# A nanobody against Trichomonas vaginalis tubulin-specific chaperone A

The starting design is a 126-residue nanobody that sits against a helical face of tubulin-specific chaperone A from Trichomonas vaginalis, mainly through CDR3. All structures and binding effects here are computed, so they are plausible estimates rather than measurements.

Target: MDAKVARQLKINLGAVKRLIKEKASYEQEAKEAADNVQNTTQEPGTYEYKKLVELREEAEAMIKDCERRLKDFVGKLQASLNEANGFPDDPNVIEAKQVLESIK

Starting design: QVQLQESGGGLVQAGGSLRLSCAASGSTSSIGAMGWYRQAPGKEREFVAGISSRGIAKYADSVKGRFTISRDNAKNTVYLQMNSLKPEDTAVYYCAVSLMRLPLSVSVPEDLYDYWGQGTQVTVSS

The predicted pose of the binder on its target:
Amino acid sequence: MDAKVARQLKINLGAVKRLIKEKASYEQEAKEAADNVQNTTQEPGTYEYKKLVELREEAEAMIKDCERRLKDFVGKLQASLNEANGFPDDPNVIEAKQVLESIK
Amino acid sequence: QVQLQESGGGLVQAGGSLRLSCAASGSTSSIGAMGWYRQAPGKEREFVAGISSRGIAKYADSVKGRFTISRDNAKNTVYLQMNSLKPEDTAVYYCAVSLMRLPLSVSVPEDLYDYWGQGTQVTVSS
Repeated sequence: MDAKVARQLKINLGAVKRLIKEKASYEQEAKEAADNVQNTTQEPGTYEYKKLVELREEAEAMIKDCERRLKDFVGKLQASLNEANGFPDDPNVIEAKQVLESIK
Repeated sequence: QVQLQESGGGLVQAGGSLRLSCAASGSTSSIGAMGWYRQAPGKEREFVAGISSRGIAKYADSVKGRFTISRDNAKNTVYLQMNSLKPEDTAVYYCAVSLMRLPLSVSVPEDLYDYWGQGTQVTVSS
């Protein structure tokens, strides 16, 4: 496999794997923040209540940002995988296929 | 691109206190969460405390009420105040930082911490 193609494949695979993990972390934060808004004893309109809502909204925005960046890097990974055509036994080729299948 | 240096470890009697410091240097503008992990001999590394860039702290159950994490964003430094120390707290303590762009929670999974210090020994004698 060409060294430039192999390096780019590994970079794009790493980026996709990282973004999947980051998105899951923000999803957990958004769930916790939503629960905090639901369960608060602070009245709507207080500074404390507004802060809880802001944290939820920020977590939700980060999920969307991860989704946007993930879509971009999935495209790059697929292109790198296509350039690695003819090397089906390469560990990074195998893992790239598995990762792309897992997010369909 | 980020180097971490822990300090403040040492030997202390049970019931005593220590304050750990960890200074980050290098490309520090993207540091999000900072945390402390520890590893006792023969055990896996475990979470101790973490703090988000917004100052939201989280603690392992075993240290709640005894340990306090804080950070100084201007100095890129995280601190761990350890009070009421027990022999079970004996371990090498590691500072860690994550480059996640805006982690809102200190529950960042261990494998999303990007840089780790070399560790500082804390020994609590009975």

Numbering is sequential along each chain, with no antibody scheme. Binder M100 and L112 cover the area around target E22, while binder L104 and S105 make backbone hydrogen bonds to target E29. Binder R54, D111 and D114 form salt bridges, and I56 in CDR2 rests on target L55. Each round is compared with the reference, the best design so far.

## Round 1: D to Y at position 111

Binder D111 forms a salt bridge with target K21. The model predicts impaired binding with tyrosine. No reliable pose emerges, but losing the charge pair is a likely cost.

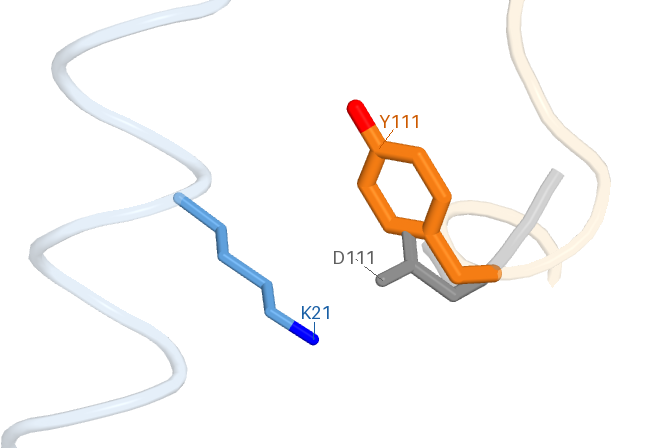
D to Y at position 111, overlaid on the reference pose near target K21, with the old side chain gray, the new orange and the target blue. Each close-up shows one of several predicted models, with close polar atoms joined by dashes; some don't hold up in repeat predictions, and the text doesn't count them.

## Round 2: M to R at position 100, P to L at 103, V to K at 108, L to E at 112

Binder M100 lies against target E22 and Y26, and L112 against target R18, K21 and E22. P103 grazes target E29, and V108 has no lasting contact. With these changes in place, predicted engagement is worse. The pose is uncertain, and no single change can be blamed.

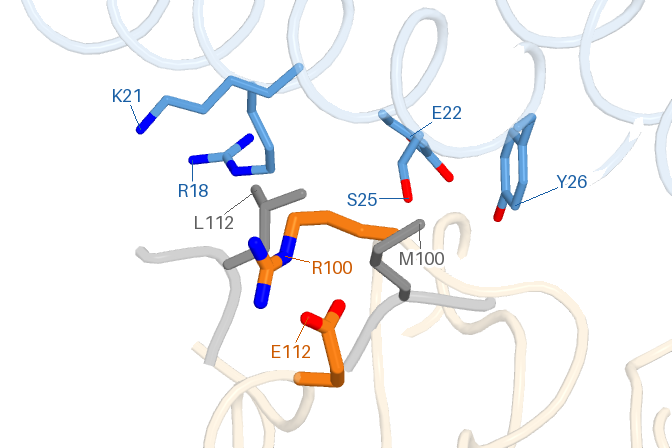
M to R at position 100 and L to E at 112, with target R18, K21, E22 and Y26.

## Round 3: D to P at position 111

Proline replaces binder D111, the partner of target K21. Binding drops, per the model, with no dependable placement. Both replacements at this position remove the negative charge, suggesting that the salt bridge matters.

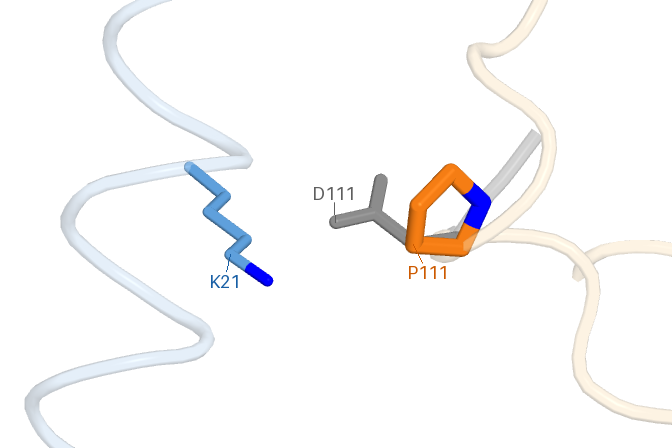
D to P at position 111, overlaid on the reference pose beside target K21.

## Round 4: R to Y at position 54, M to R at 100, P to F at 103, S to T at 105

Binder R54 pairs with target E58, M100 meets target E22 and Y26, and P103 and S105 lie by target E29. Predicted affinity goes down. Without a settled pose, the contacts offer no explanation.

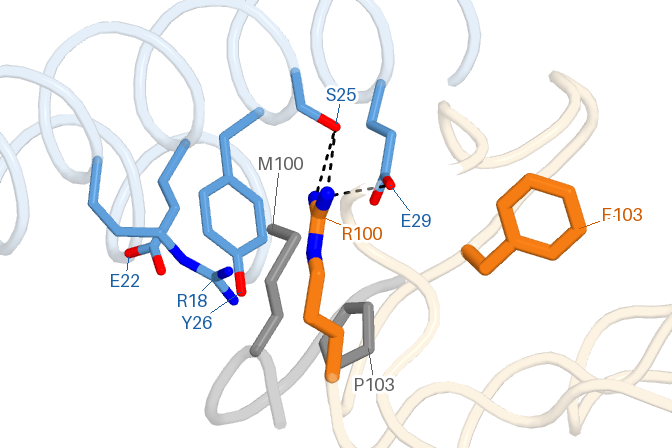
M to R at position 100 and P to F at 103, with target E22, Y26 and E29.

## Round 5: L to F at position 112

Binder L112 nestles among target R18, K21 and E22. The computed effect is unfavorable for binding. The new contacts are unresolved, but a rigid ring may fit these long side chains less well than leucine.

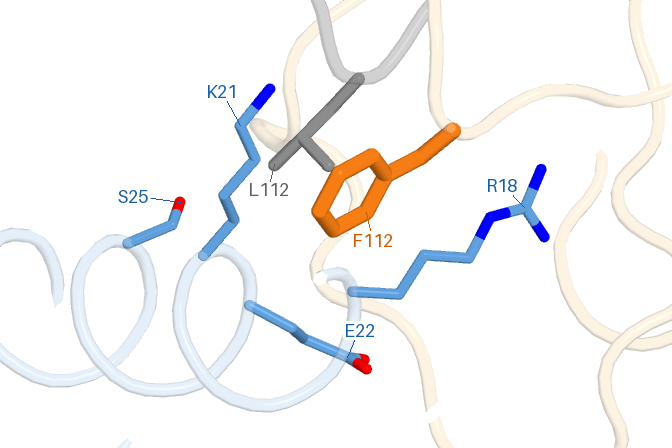
L to F at position 112, with target R18, K21, E22 and S25.

## Round 6: L to Y at position 99, M to L at 100, R to W at 101, P to K at 103

Binder M100 rests on target E22 and Y26, while the others only brush the target: L99 at R18, R101 at Y26, M62 and D65, and P103 at E29. The model reports impaired binding. It cannot place this variant reliably, so the cause stays open.

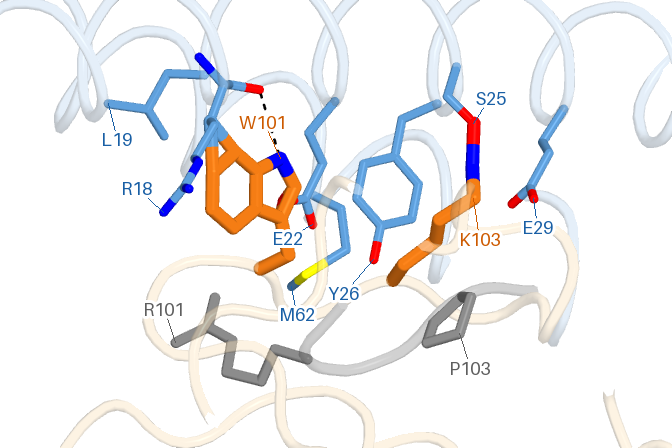
R to W at position 101 and P to K at 103, with target Y26, E29 and M62.

## Round 7: R to K at position 54, S to N at 98, R to F at 101, L to V at 102

Binder R54 bridges to target E58, S98 skims target R18, and R101 and L102 lightly touch the area of target Y26 and M62. This variant is expected to engage the target less well than the reference. Its pose is too uncertain to show why.

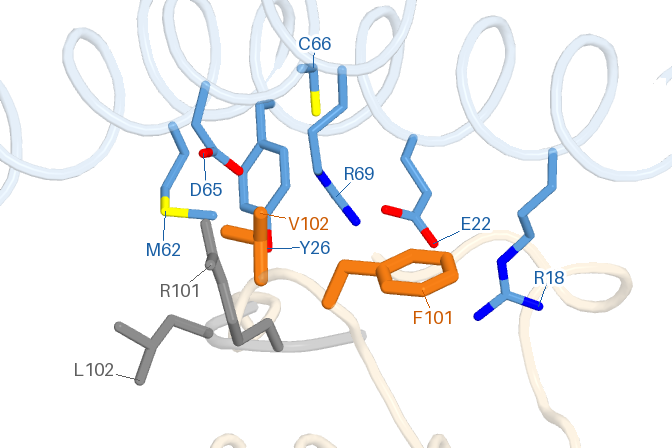
R to F at position 101 and L to V at 102, overlaid on the reference pose near target Y26, M62 and D65.

## Round 8: R to E at position 101

Binder R101 makes glancing contact with target Y26, M62 and D65. Modelled binding falls with glutamate. No clear pose results, though repulsion from target D65 and nearby acids is plausible.

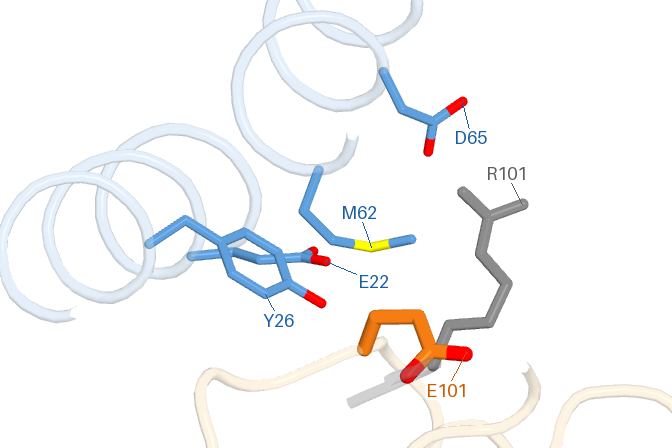
R to E at position 101, with target E22, Y26, M62 and D65.

## Round 9: P to V at position 109

Binder P109 just reaches target S25. Predicted affinity is lower. The placement is unreliable, and so faint a contact explains little; proline may instead help shape CDR3.

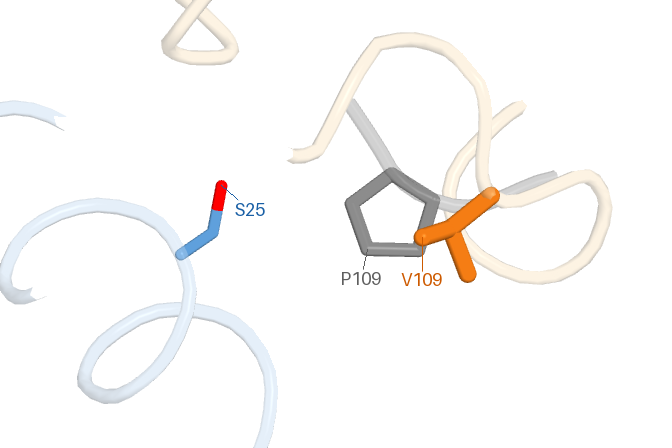
P to V at position 109, overlaid on the reference pose beside target S25.

## Round 10: L to G at position 104

Binder L104 has a backbone hydrogen bond to target E29. The computed effect is about neutral, and the reference stays. Glycine only grazes target E29 and L55, but binder R101 gains a backbone hydrogen bond to target Y26, and P103 settles against target Y26 and A59. These gains may offset the loss.

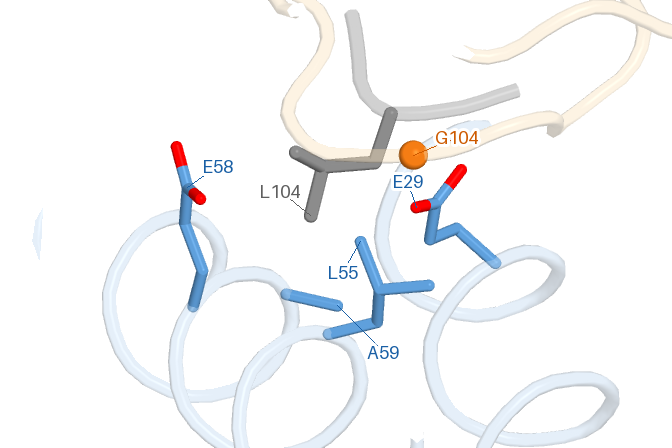
L to G at position 104, with target E29, L55, E58 and A59.

## Round 11: T to I at position 28, R to Y at 54, M to R at 100, L to E at 112

Binder T28 in CDR1 has no stable contact, R54 pairs with target E58, and M100 and L112 flank target E22. The model predicts weaker binding. No trustworthy pose is available, though losing a salt bridge and hydrophobic packing together could be costly.

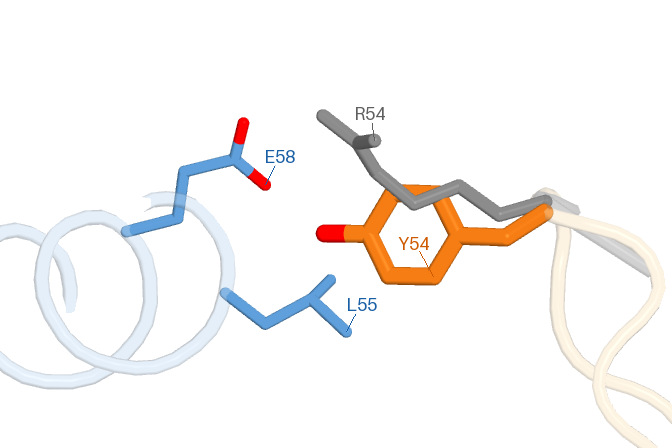
R to Y at position 54, overlaid on the reference pose near target L55 and E58.

## Round 12: P to H at position 103

Binder P103 touches target E29 only faintly. With histidine in place, predicted engagement is far better, and this becomes the reference.

H103 makes a backbone hydrogen bond to target E29, leans on target L55 and hydrogen bonds to target E58. Binder R101 gains a backbone hydrogen bond to target Y26, and L104 now lies against target E29 and E32, while R54 loses its salt bridge. Unlike proline, histidine has a backbone NH and a polar ring to donate hydrogen bonds, which probably suits this acidic patch.

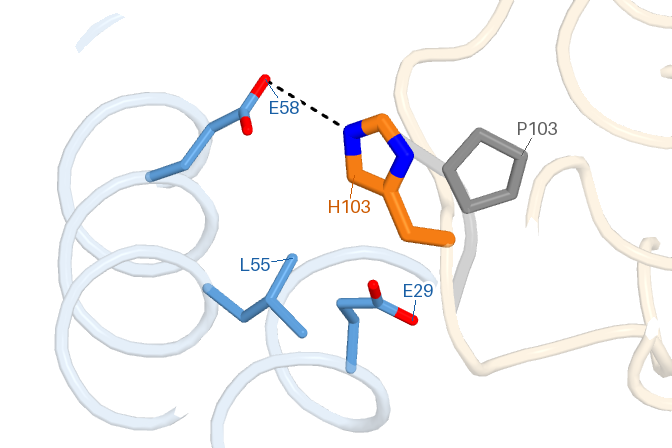
P to H at position 103 near target E29, L55 and E58, with the old binder overlaid on the new pose.

## Round 13: S to V at position 105

Binder S105 now hydrogen bonds to target E29 and E32. Binding rises, per the model, and valine is carried forward. It keeps the backbone bond to target E29 and presses against target Q28 and E29. Covering their carbon stems may be worth more than hydroxyl bonds that compete with water.

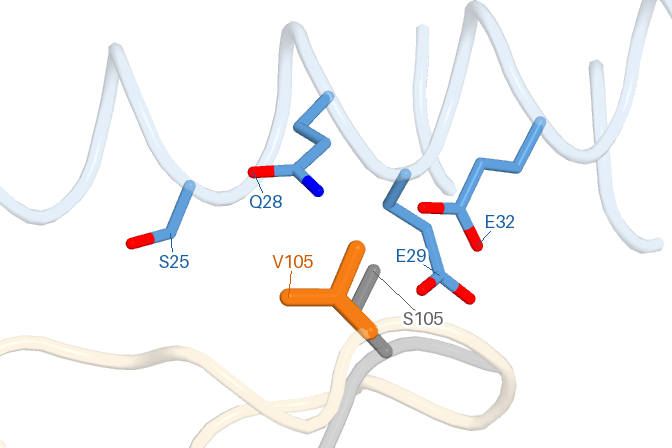
S to V at position 105, with target S25, Q28, E29 and E32.

## Round 14: M to R at position 100

Binder M100 still rests on target E22 and Y26. Predicted affinity goes down, so the reference stays. Arginine forms a salt bridge with target E22 and leaves target Y26, which binder R101 now lies against. It also approaches target R69, where repulsion may help outweigh the new bridge.

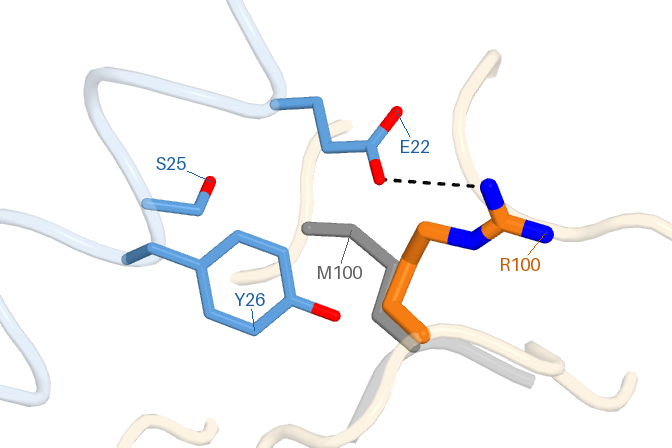
M to R at position 100, with target E22, S25 and Y26.

## Round 15: R to E at position 54, L to F at 102, L to F at 112, D to L at 114

Binder R54 touches target L55, L102 covers target S25, Y26 and E29, L112 meets target R18, K21 and E22, and D114 pairs with target R18. The computed effect is strongly unfavorable, with no credible pose. F112 is also unfavorable alone in round 5, and the lost salt bridge may add to the damage.

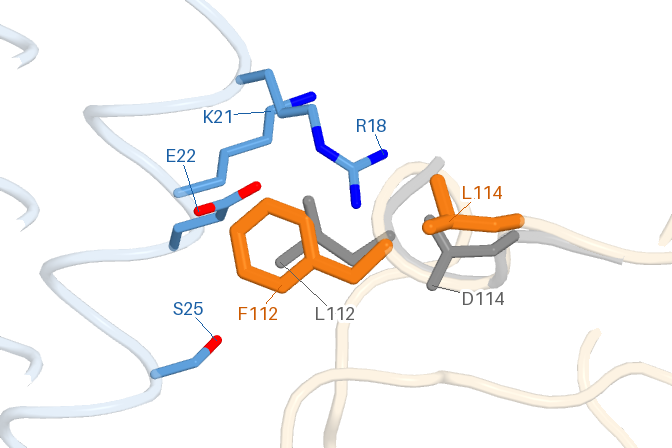
L to F at position 112 and D to L at 114, overlaid on the reference pose near target R18, K21 and E22.

## Round 16: G to N at position 32, M to R at 100, R to K at 101, L to F at 104

Binder G32 in CDR1 has no regular contact, and M100 meets target E22 and Y26. R101 contacts target Y26, E58 and M62, and L104 covers target E29, E32 and A33. The model predicts improved binding, and all four changes enter the reference.

F104 extends its packing to target N36 and L55. K101 lies against target Y26, E58 and M62 but lacks arginine's salt bridge to E58, and N32 makes no lasting contact. R100 pairs with target E22, close to the like charge of target R18. Binder R54 leaves target L55, and L112 leaves target R18 and K21. The broader ring at 104 is a plausible source of the gain, but no variant isolates it. R100, unfavorable alone, may simply be tolerated.

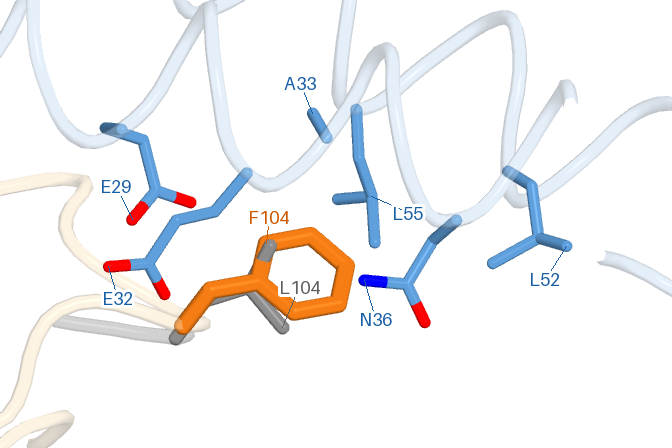
L to F at position 104, with target E29, E32, A33, N36 and L55.

## The resulting design

The best design comes from round 16 and carries N32, R100, K101, H103, F104 and V105. It is predicted to bind far better than the start, with a confidently modelled interface.

Final design: QVQLQESGGGLVQAGGSLRLSCAASGSTSSINAMGWYRQAPGKEREFVAGISSRGIAKYADSVKGRFTISRDNAKNTVYLQMNSLKPEDTAVYYCAVSLRKLHFVVSVPEDLYDYWGQGTQVTVSS

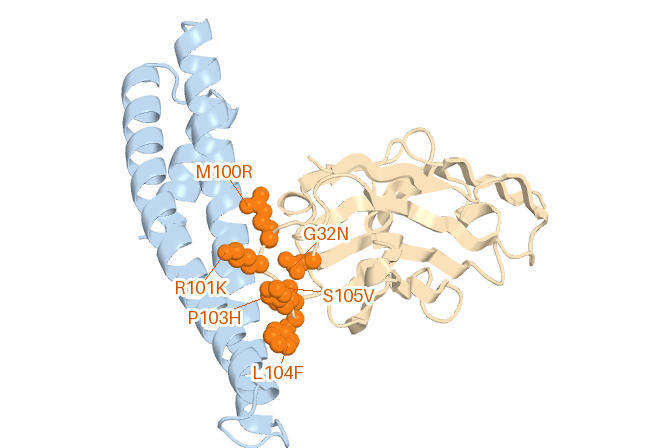
The final complex, with the target pale blue, the binder pale orange and side chains that differ from the start as orange spheres.

## What this target wants from a binder

The predictions favor a CDR3 whose positions 103 to 105 make backbone hydrogen bonds to target E29. Histidine at 103, reaching target L55 and E58, has the strongest support, followed by a small hydrophobic valine at 105. The best design also has leucine at 102 and a long, positive side chain at 101, both against target Y26, and an aromatic ring at 104 whose separate value is untested.

Further along the loop, the predictions favor proline at 109, leucine at 112 and aspartates at 111 and 114 facing target K21 and R18, though 114 is never changed alone. They argue against removing those acids, placing glutamate at 101 or phenylalanine at 112, and introducing arginine at 100 on its own.